The target is Dscam2, a Down syndrome cell adhesion molecule-like protein from Nephila pilipes, possibly just one domain of it: MCPGNLLKSLLCLQLRAREVMLVSVLFVYGYVTTIYAEEPLHRGPNFSIEPSSRVEFSNSSGTVIPCSAHGTPHPIITWVKSDGEVLQDLSGLRYVRHDGTLVFPPFPGEEYRADVHAAVYRCEASNAAGVVGSRDVHVRAVIVTAKPCLNLEIYSAKIIEKVFVKKNYFKIFGKFRNPSILLKLN

The starting binder is a nanobody: QVQLQESGGGLVQAGGSLRLSCAASGRTFGIRVMGWFRQAPGKEREFVATIRWNAGITYYTDSVKGRFTISRDNAKNTVYLQMNSLKPDDTAVYYCAAYVLPGGGTSPGKATAYWGQGTQVTVSS

Folding the sequences together gives this model.
């Protein structure tokens, strides 16, 4: 509503100029927001935690290897061998958590497998907008041979004799006695 | 290089069904995701459905959930899109896409997208 005198006309013009500026700003914001809203908000994955290139662990402790990524939609983590085959969970030896962490539990040395415990792995993250692959992860398990307290047990031929008598498969090779099988040694 | 060949498009009545196929050929060792995008006249290309090649994990855009199903045949390097309960709004050129990791999956980094030539799907009312 523009009044009929000069002062009211100038105020009306100033209000219309402000309204045009506000409409222009809202139109620009609306145009910018429409552009962003009309484009899919899909972002290909990027690693948040990329695994280290080398992971060494003892069979007595095991290890975990985290891998996570961000993206829209939220990416799925998949672990693969170097040939691209998706890892299968191996009971007691290797599995992948729901959060994408690759887990190697502690294991007895006789359950060592080179294709599991001395292998190259890769983490991959994927969503509808893309895929990203990690660096090679060279995994190596080290078998910790508990050295029995043979120095103390050499003083006691009675303990050595008991081990020999129990079963013939007790080959007491000084260097490869399993303390958990023979005795609880300190 | 990866080449993608789509097939199965055509004209169908609303409520009908079509099955699209996309066969990948060439250097396919690094394929990790395949899927379908579509572009209606005067609109931007939009995501429809994808499948993670080795894990079978699928994603769908909301407008096709429950109506479209993506599947794969890894032996043939082929992905399928079963489209049921088609609507006129589904009319578009459907493009097959493949995301291929560098070095056939032996190098770190982001996948390259490869595209087919497209197949027309027309849903009449």
């Amino acid at each position: 509503m523009c009044p009929g005198n000069l002062l009211k006309s100038l105020l009306c013009l100033q209000l219309r100029a402000r309204e045009v500026m506000l409409v222009s700003v809202l139109f620009v914001y609306g145009y910018v927001t429409t552009i962003y809203a009309e484009e899919p908000l899909h972002r290909g994955p990027n690693f948040s935690i990329e695994p280290s290139s080398r992971v060494e662990f003892s069979n007595s402790s095991g290890t975990v290897i985290p891998c996570s990524a961000h993206g829209t939609p939220h990416p799925i983590i998949t672990w693969v061998k170097s040939d691209g085959e998706v890892l299968q969970d191996l009971s007691g030896l290797r599995y992948v958590r729901h959060d994408g962490t690759l887990v190697f539990p502690p294991f007895p040395g006789e359950e060592y497998r080179a294709d599991v415990h001395a292998a190259v792995y890769r983490c991959e993250a994927s969503n509808a907008a893309g895929v990203v692959g990690s660096r090679d992860v060279h995994v190596r398990a080290v078998i910790v041979t508990a050295k029995p307290c043979l120095n103390l047990e050499i003083y006691s031929a009675k303990i050595i004799e008991k081990v020999f008598v129990k079963k013939n498969y007790f080959k007491i090779f000084g260097k490869f006695r399993n303390p958990s099988i023979l005795l609880k040694l300190n | 290089q990866v080449q993608l060949q789509e097939s199965g498009g055509g004209l169908v009545q609303a409520g009908g069904s079509l099955r699209l196929s996309c066969a990948a050929s060439g250097r396919t060792f690094g394929i990790r995701v395949m899927g379908w995008f579509r572009q209606a006249p005067g609109k931007e290309r939009e995501f429809v459905a994808t499948i993670r090649w080795n894990a079978g994990i699928t994603y769908y855009t909301d407008s096709v959930k429950g109506r479209f199903t993506i599947s794969r045949d890894n032996a043939k390097n082929t992905v399928y899109l079963q489209m049921n309960s088609l609507k006129p709004d589904d009319t578009a050129v459907y493009y097959c896409a493949a995301y291929v990791l560098p070095g056939g999956g032996t190098s770190p980094g982001k996948a390259t997208a490869y595209w087919g030539q497209g197949t027309q799907v027309t849903v009449s009312s």

Residues are numbered sequentially along each chain, not by an antibody scheme. The site centres on the target's strands and loops from Arg122 to Asp136, flanked by Asn46 and Ile76. The binder's CDR3 runs along target Val131 to Gly133, while its CDR1 and CDR2 offer Arg32 and Arg52 to target Glu124. All structures and outcomes here come from computation, not experiment.

Is predicted binding better after R32W, N54D, Y99S and P108L, or not?

Result: Not. It is far worse, with no reliable pose. The binder gives up Arg32, which forms a salt bridge with target Glu124, and Tyr99, whose ring covers target Ala128 to Val131. Either loss could matter, but the mutations arrive together.

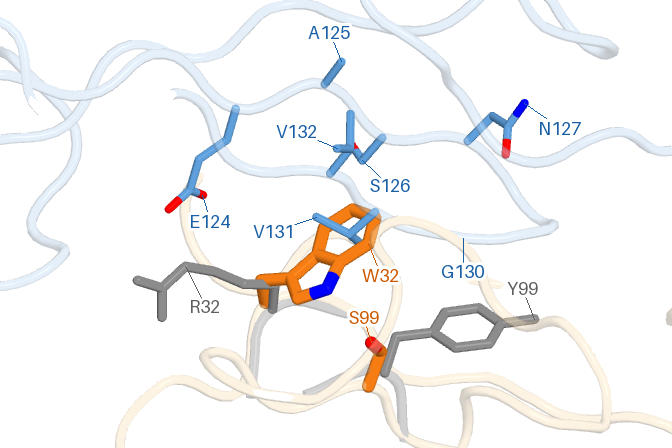
R32W and Y99S overlaid on the earlier pose near target Glu124 and Val131, with old side chains gray, new ones orange and target residues blue. Each close-up shows one of several predicted models, with close polar atoms joined by dashes; the text counts only contacts that most of the models share.

In predicted binding, is the N54H, Y99D, G105L, A111S variant an improvement or a regression over the best design so far?

Result: A large regression, without a dependable pose. Aspartate puts a charge where the binder's Tyr99 meets a nonpolar patch. Leucine also restricts the backbone at Gly105, which hydrogen-bonds to target Arg122.

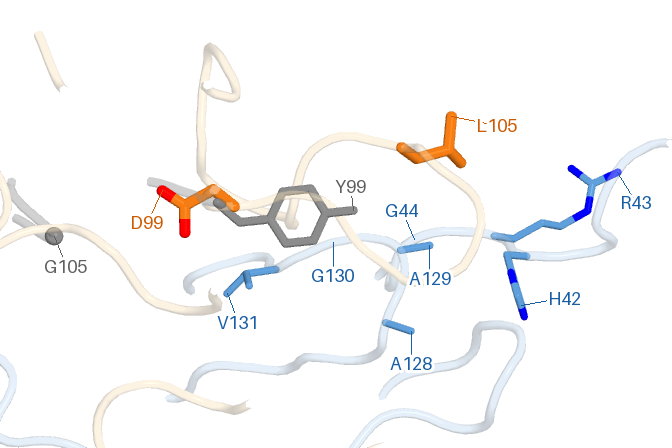
Y99D and G105L overlaid on the earlier pose, with target His42 and Ala128 to Val131.

Is this binder improved by I57T, Y99N, S107W and K110I?

Result: It appears not; predicted binding falls sharply and the placement is uncertain. The binder again loses its Tyr99 ring, and isoleucine cannot supply the hydrogen bond that Lys110 makes to target Asn46.

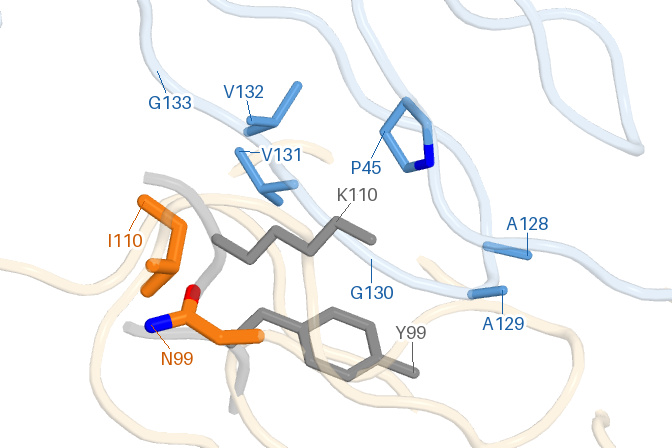
K110I and Y99N overlaid on the earlier pose, with target Pro45 and Ala128 to Gly133.

Is binding expected to be better after T106R, S107L, G109Y and A111G, or not?

Result: Not. It is much worse, and no trustworthy pose emerges. The binder's Gly109 and Ala111 pair backbone to backbone with target Gly133 and Val131. A bulky ring and a flexible glycine may unsettle that pairing, while the new arginine may repel target Arg122.

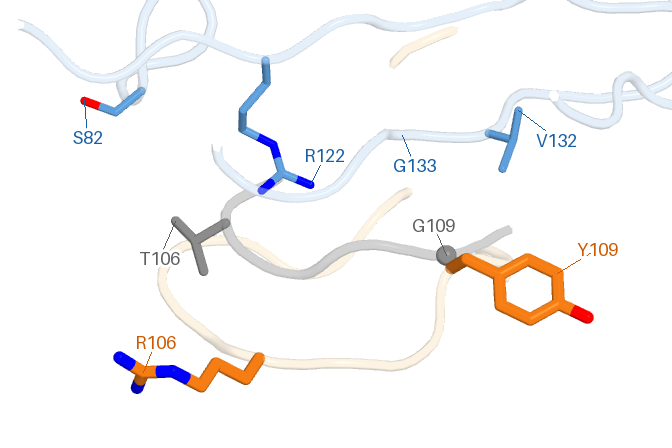
G109Y and T106R overlaid on the earlier pose, with target Arg122, Val132 and Gly133.

Is the P108A, G109V variant a predicted improvement or a regression?

Result: An improvement, and both mutations are carried forward. In CDR3, Pro108 only grazes the target, whereas Ala108 rests against target Phe47. Val109 keeps the backbone bond to target Gly133, and valine's preference for extended strands may steady it. The binder's Leu101 shifts as well, gaining target Arg122 and Gly133 while leaving Val131.

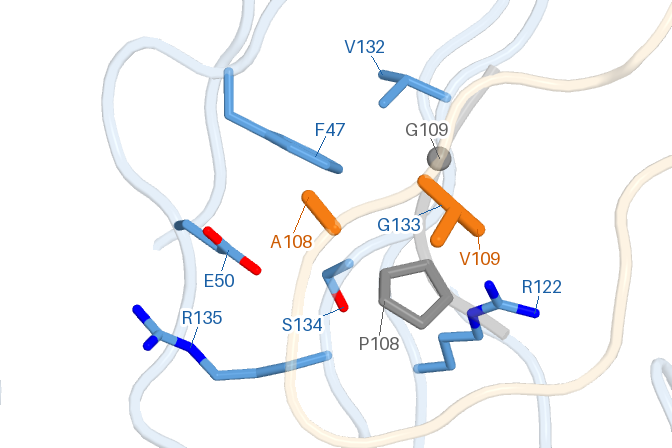
P108A and G109V beside target Phe47, Val132 and Gly133.

Is this binder improved by R32E, P102I, G103N and A111V?

Result: It appears not; modelled binding is far worse and the pose unreliable. Glutamate at binder position 32 would face target Glu124 with the same charge, replacing a salt bridge. Exchanging Pro102, whose backbone bonds to target Arg122, may also reshape CDR3.

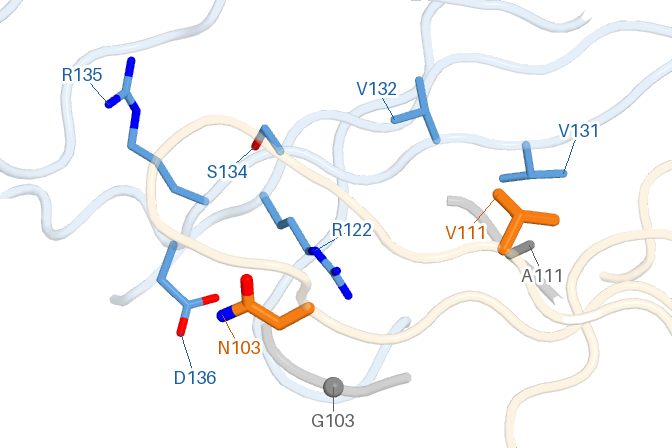
A111V and G103N overlaid on the earlier pose, with target Arg122, Val131 and Asp136.

Is predicted binding better after T50V, Y99F, P102K and S107E, or not?

Result: Not. It is far worse, with no convincing placement. The binder's Tyr99 now hydrogen-bonds to the backbone of target Ala128 and Ala129, and phenylalanine keeps the ring but lacks the hydroxyl. That may matter, though Lys102 would also bring a positive charge near target Arg122.

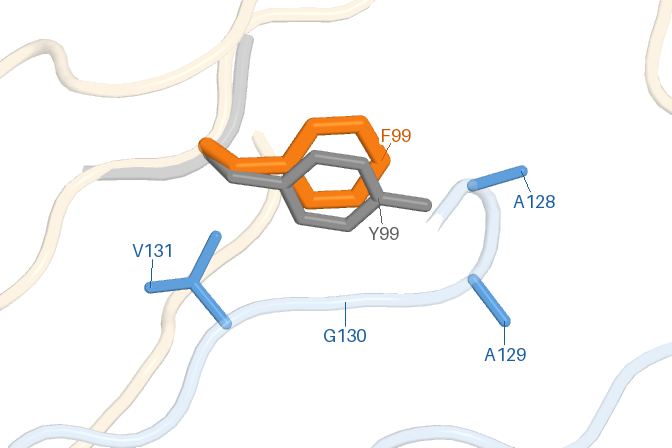
Y99F overlaid on the earlier pose, with target Ala128 to Val131.

In predicted binding, is the I57Y, S107H, A108W, K110R variant an improvement or a regression?

Result: An improvement, and all four are carried forward. Where the binder's Ala108 reaches only target Phe47, the broad ring of Trp108 also covers Glu50, Val132 and Ser134. Arg110 keeps the bond to target Asn46 and adds one to the backbone of Pro45. Tyr57 stays on target Ile76, and His107 remains peripheral. Positions 108 and 110 are the likeliest contributors, though neither is tested alone.

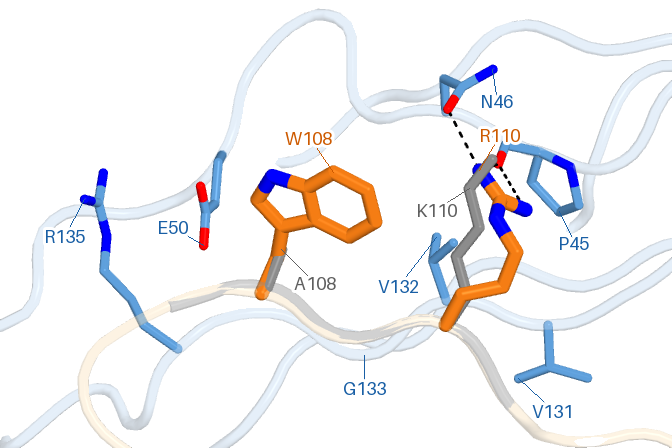
A108W and K110R among target Pro45, Asn46, Glu50 and Val132.

Is this binder improved by G105S and H107G?

Result: It appears not; predicted binding worsens. The binder's Ser105 preserves the glycine's backbone bonds, now made to target Asp136, and position 107 stays marginal. But its Leu101 loses target Arg122 and Gly133, and its Trp108 trades contact with Ser134 for a backbone bond to Glu50, suggesting a shifted loop.

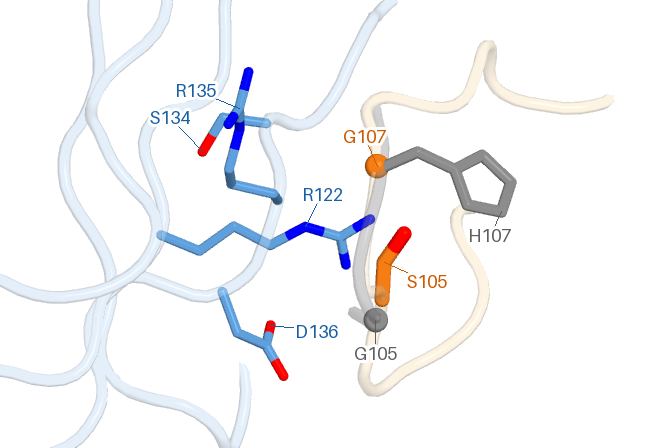
G105S and H107G near target Arg122, Arg135 and Asp136.

Is computed binding better after N54V and G104K, or not?

Result: Not. It is far worse, although both positions only skim the target before and after. Elsewhere the binder's Arg32 leaves target Val131, and its Tyr99 loses contact with Ala128 and the bond to Ala129. Lysine near target Arg122 may be unfavorable, but the local contacts do not explain so large a drop.

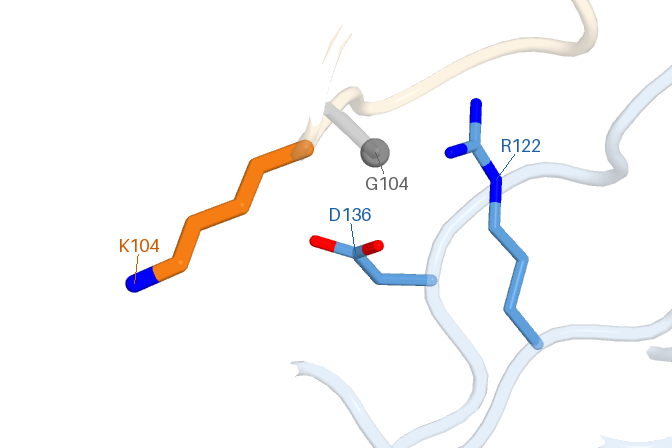
G104K near target Arg122 and Asp136.

Is the N54L, Y59F, T106G, R110P variant a predicted improvement or a regression?

Result: A large regression, with the pose in doubt. Proline cannot replace the bonds from the binder's Arg110 to target Pro45 and Asn46. It may also distort the backbone between Val109 and Ala111, which pair with the target strand.

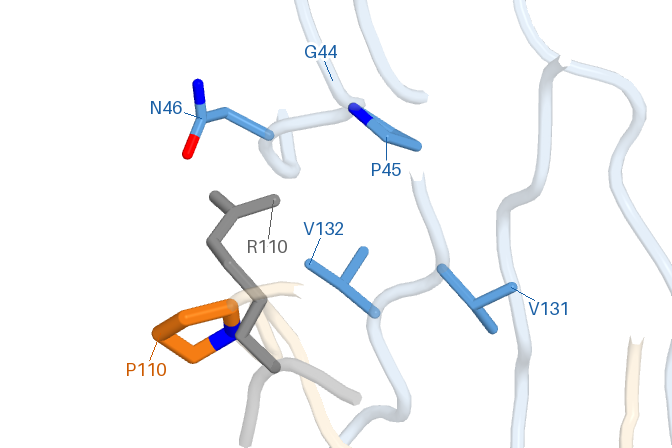
R110P overlaid on the earlier pose, with target Pro45, Asn46 and Val132.

Is this binder improved by Y99T, G105S, W108M and R110K?

Result: It appears not; expected binding drops steeply and no credible pose remains. Threonine is too short to reproduce the reach of the binder's Tyr99 across target Ala128 to Val131. The variant also undoes both the Trp108 ring and Arg110, so the cause may be shared.

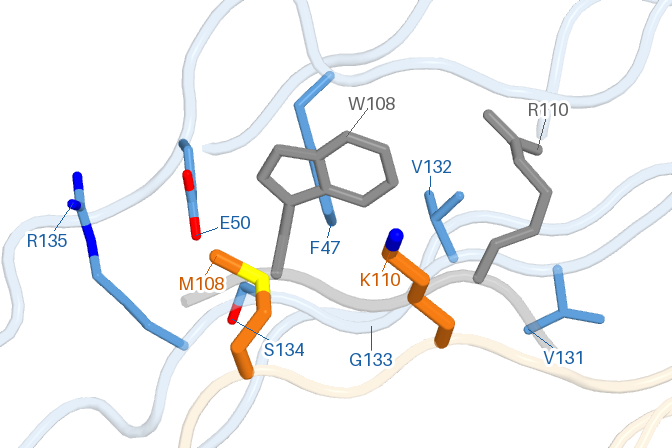
W108M and R110K overlaid on the earlier pose, with target Phe47, Glu50 and Val132.

Is predicted binding better after R52N, G104S, H107G and W108S, or not?

Result: Not. It is worse. The binder's Asn52 bonds to target Ser126 but forfeits the arginine's salt bridge with Glu124. Ser108 keeps target Phe47 and Ser134 while losing Glu50 and Val132. Ser104 gains contact with target Arg122 and a bond to Asp136, apparently too little to compensate.

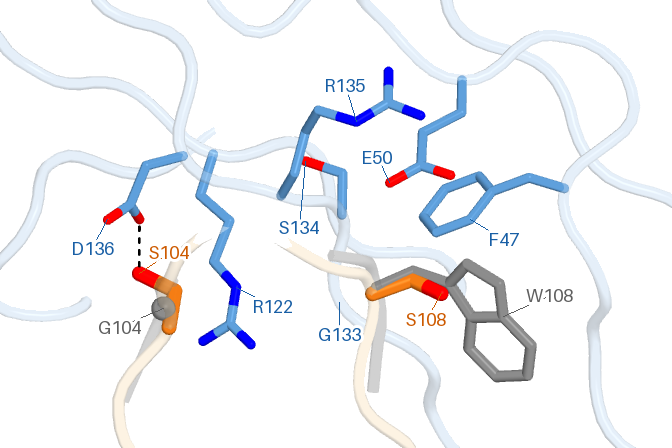
W108S and G104S beside target Phe47, Arg122 and Asp136.

In modelled binding, is the Y59K, G104D variant an improvement or a regression?

Result: A large regression, lacking a reliable pose. The binder's Tyr59 lies against target Ile76, a greasy partner poorly suited to lysine's charge. Replacing Gly104 may separately restrict the CDR3 turn.

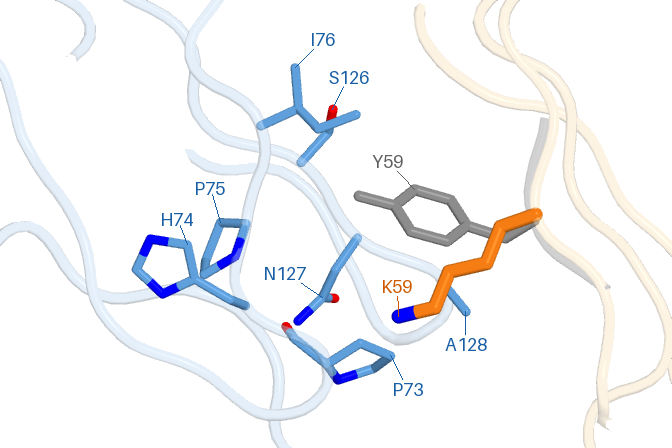
Y59K overlaid on the earlier pose, with target Ile76, Asn127 and Ala128.

Is this binder improved by G104P and V109G?

Result: It appears not; predicted binding is much worse. The binder's Gly109 retains the backbone bond to target Gly133, but Pro104 makes no lasting contact, and Leu101 loses target Arg122, Val132 and Gly133. Stiffening one part of the loop while loosening another may displace that leucine.

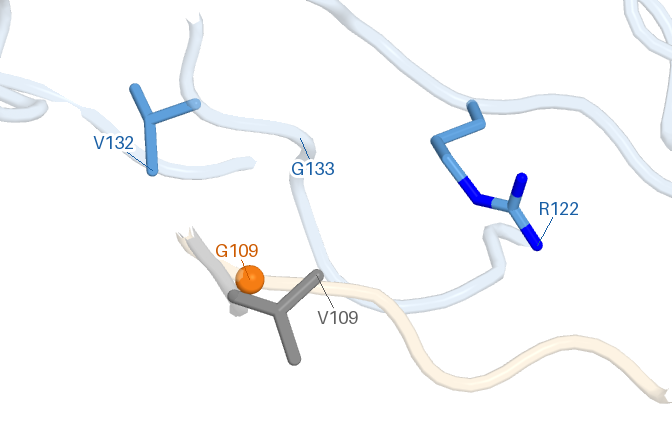
V109G beside target Arg122, Val132 and Gly133.

Is predicted binding better after T50I, A55V, L101M and W108Q, or not?

Result: Not better; about the same, so the best design so far stands. The binder's Met101 keeps only target Val131 from the leucine's wide footprint. Gln108 loses target Val132 and Ser134, but stays on Phe47 and hydrogen-bonds to Glu50. In CDR2, Ile50 adds target Asn127 and Val55 settles against Val86, so gains and losses plausibly cancel.

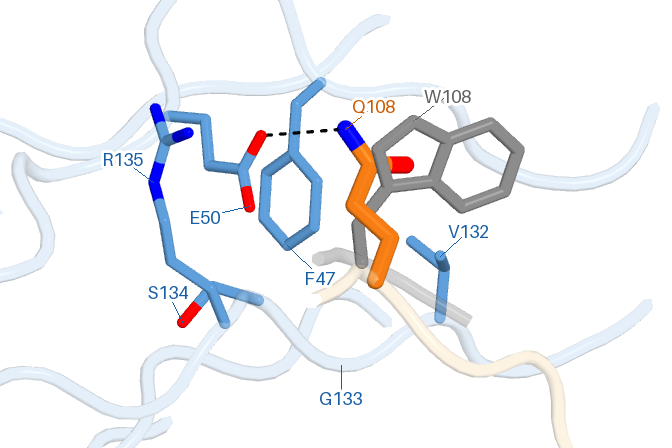
W108Q beside target Phe47, Glu50 and Val132.

The best design overall carries I57Y, S107H, P108W, G109V and K110R relative to the start. It is predicted to bind better, with a confidently modelled interface: QVQLQESGGGLVQAGGSLRLSCAASGRTFGIRVMGWFRQAPGKEREFVATIRWNAGYTYYTDSVKGRFTISRDNAKNTVYLQMNSLKPDDTAVYYCAAYVLPGGGTHWVRATAYWGQGTQVTVSS

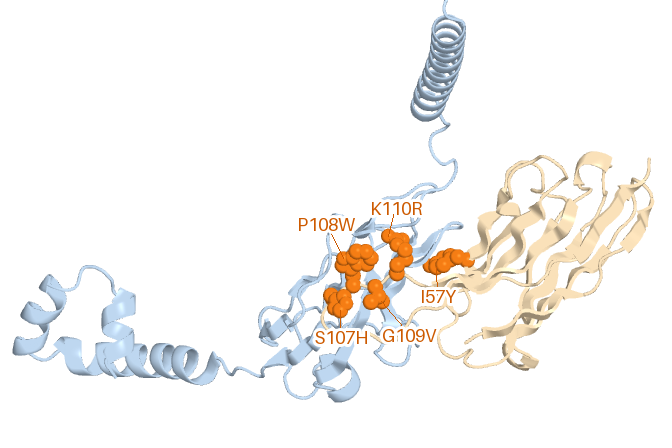
The whole final complex, target pale blue and binder pale orange, with side chains that differ from the start as orange spheres.

What does this target want from a binder? The predictions favor a CDR3 that pairs with target Val131 and Gly133 through a small Ala111 and a strand-friendly Val109. They favor binder Tyr99 over target Ala128 to Val131, a hydrophobic residue at 101, and Arg110 bonding to target Pro45 and Asn46. Binder position 108 suits a side chain reaching target Phe47 and Glu50: tryptophan, or glutamine in a variant with other changes. Outside CDR3, they favor Arg32 and Arg52 against target Glu124, and tyrosines at 57 and 59 against target Ile76.

Variants that replace the binder's Tyr99, Gly104 or Gly105, remove a salt bridge to target Glu124, or put proline in the paired strand all fare worse in the predictions. These changes are best avoided, although each comes with other mutations and its own cost remains an inference.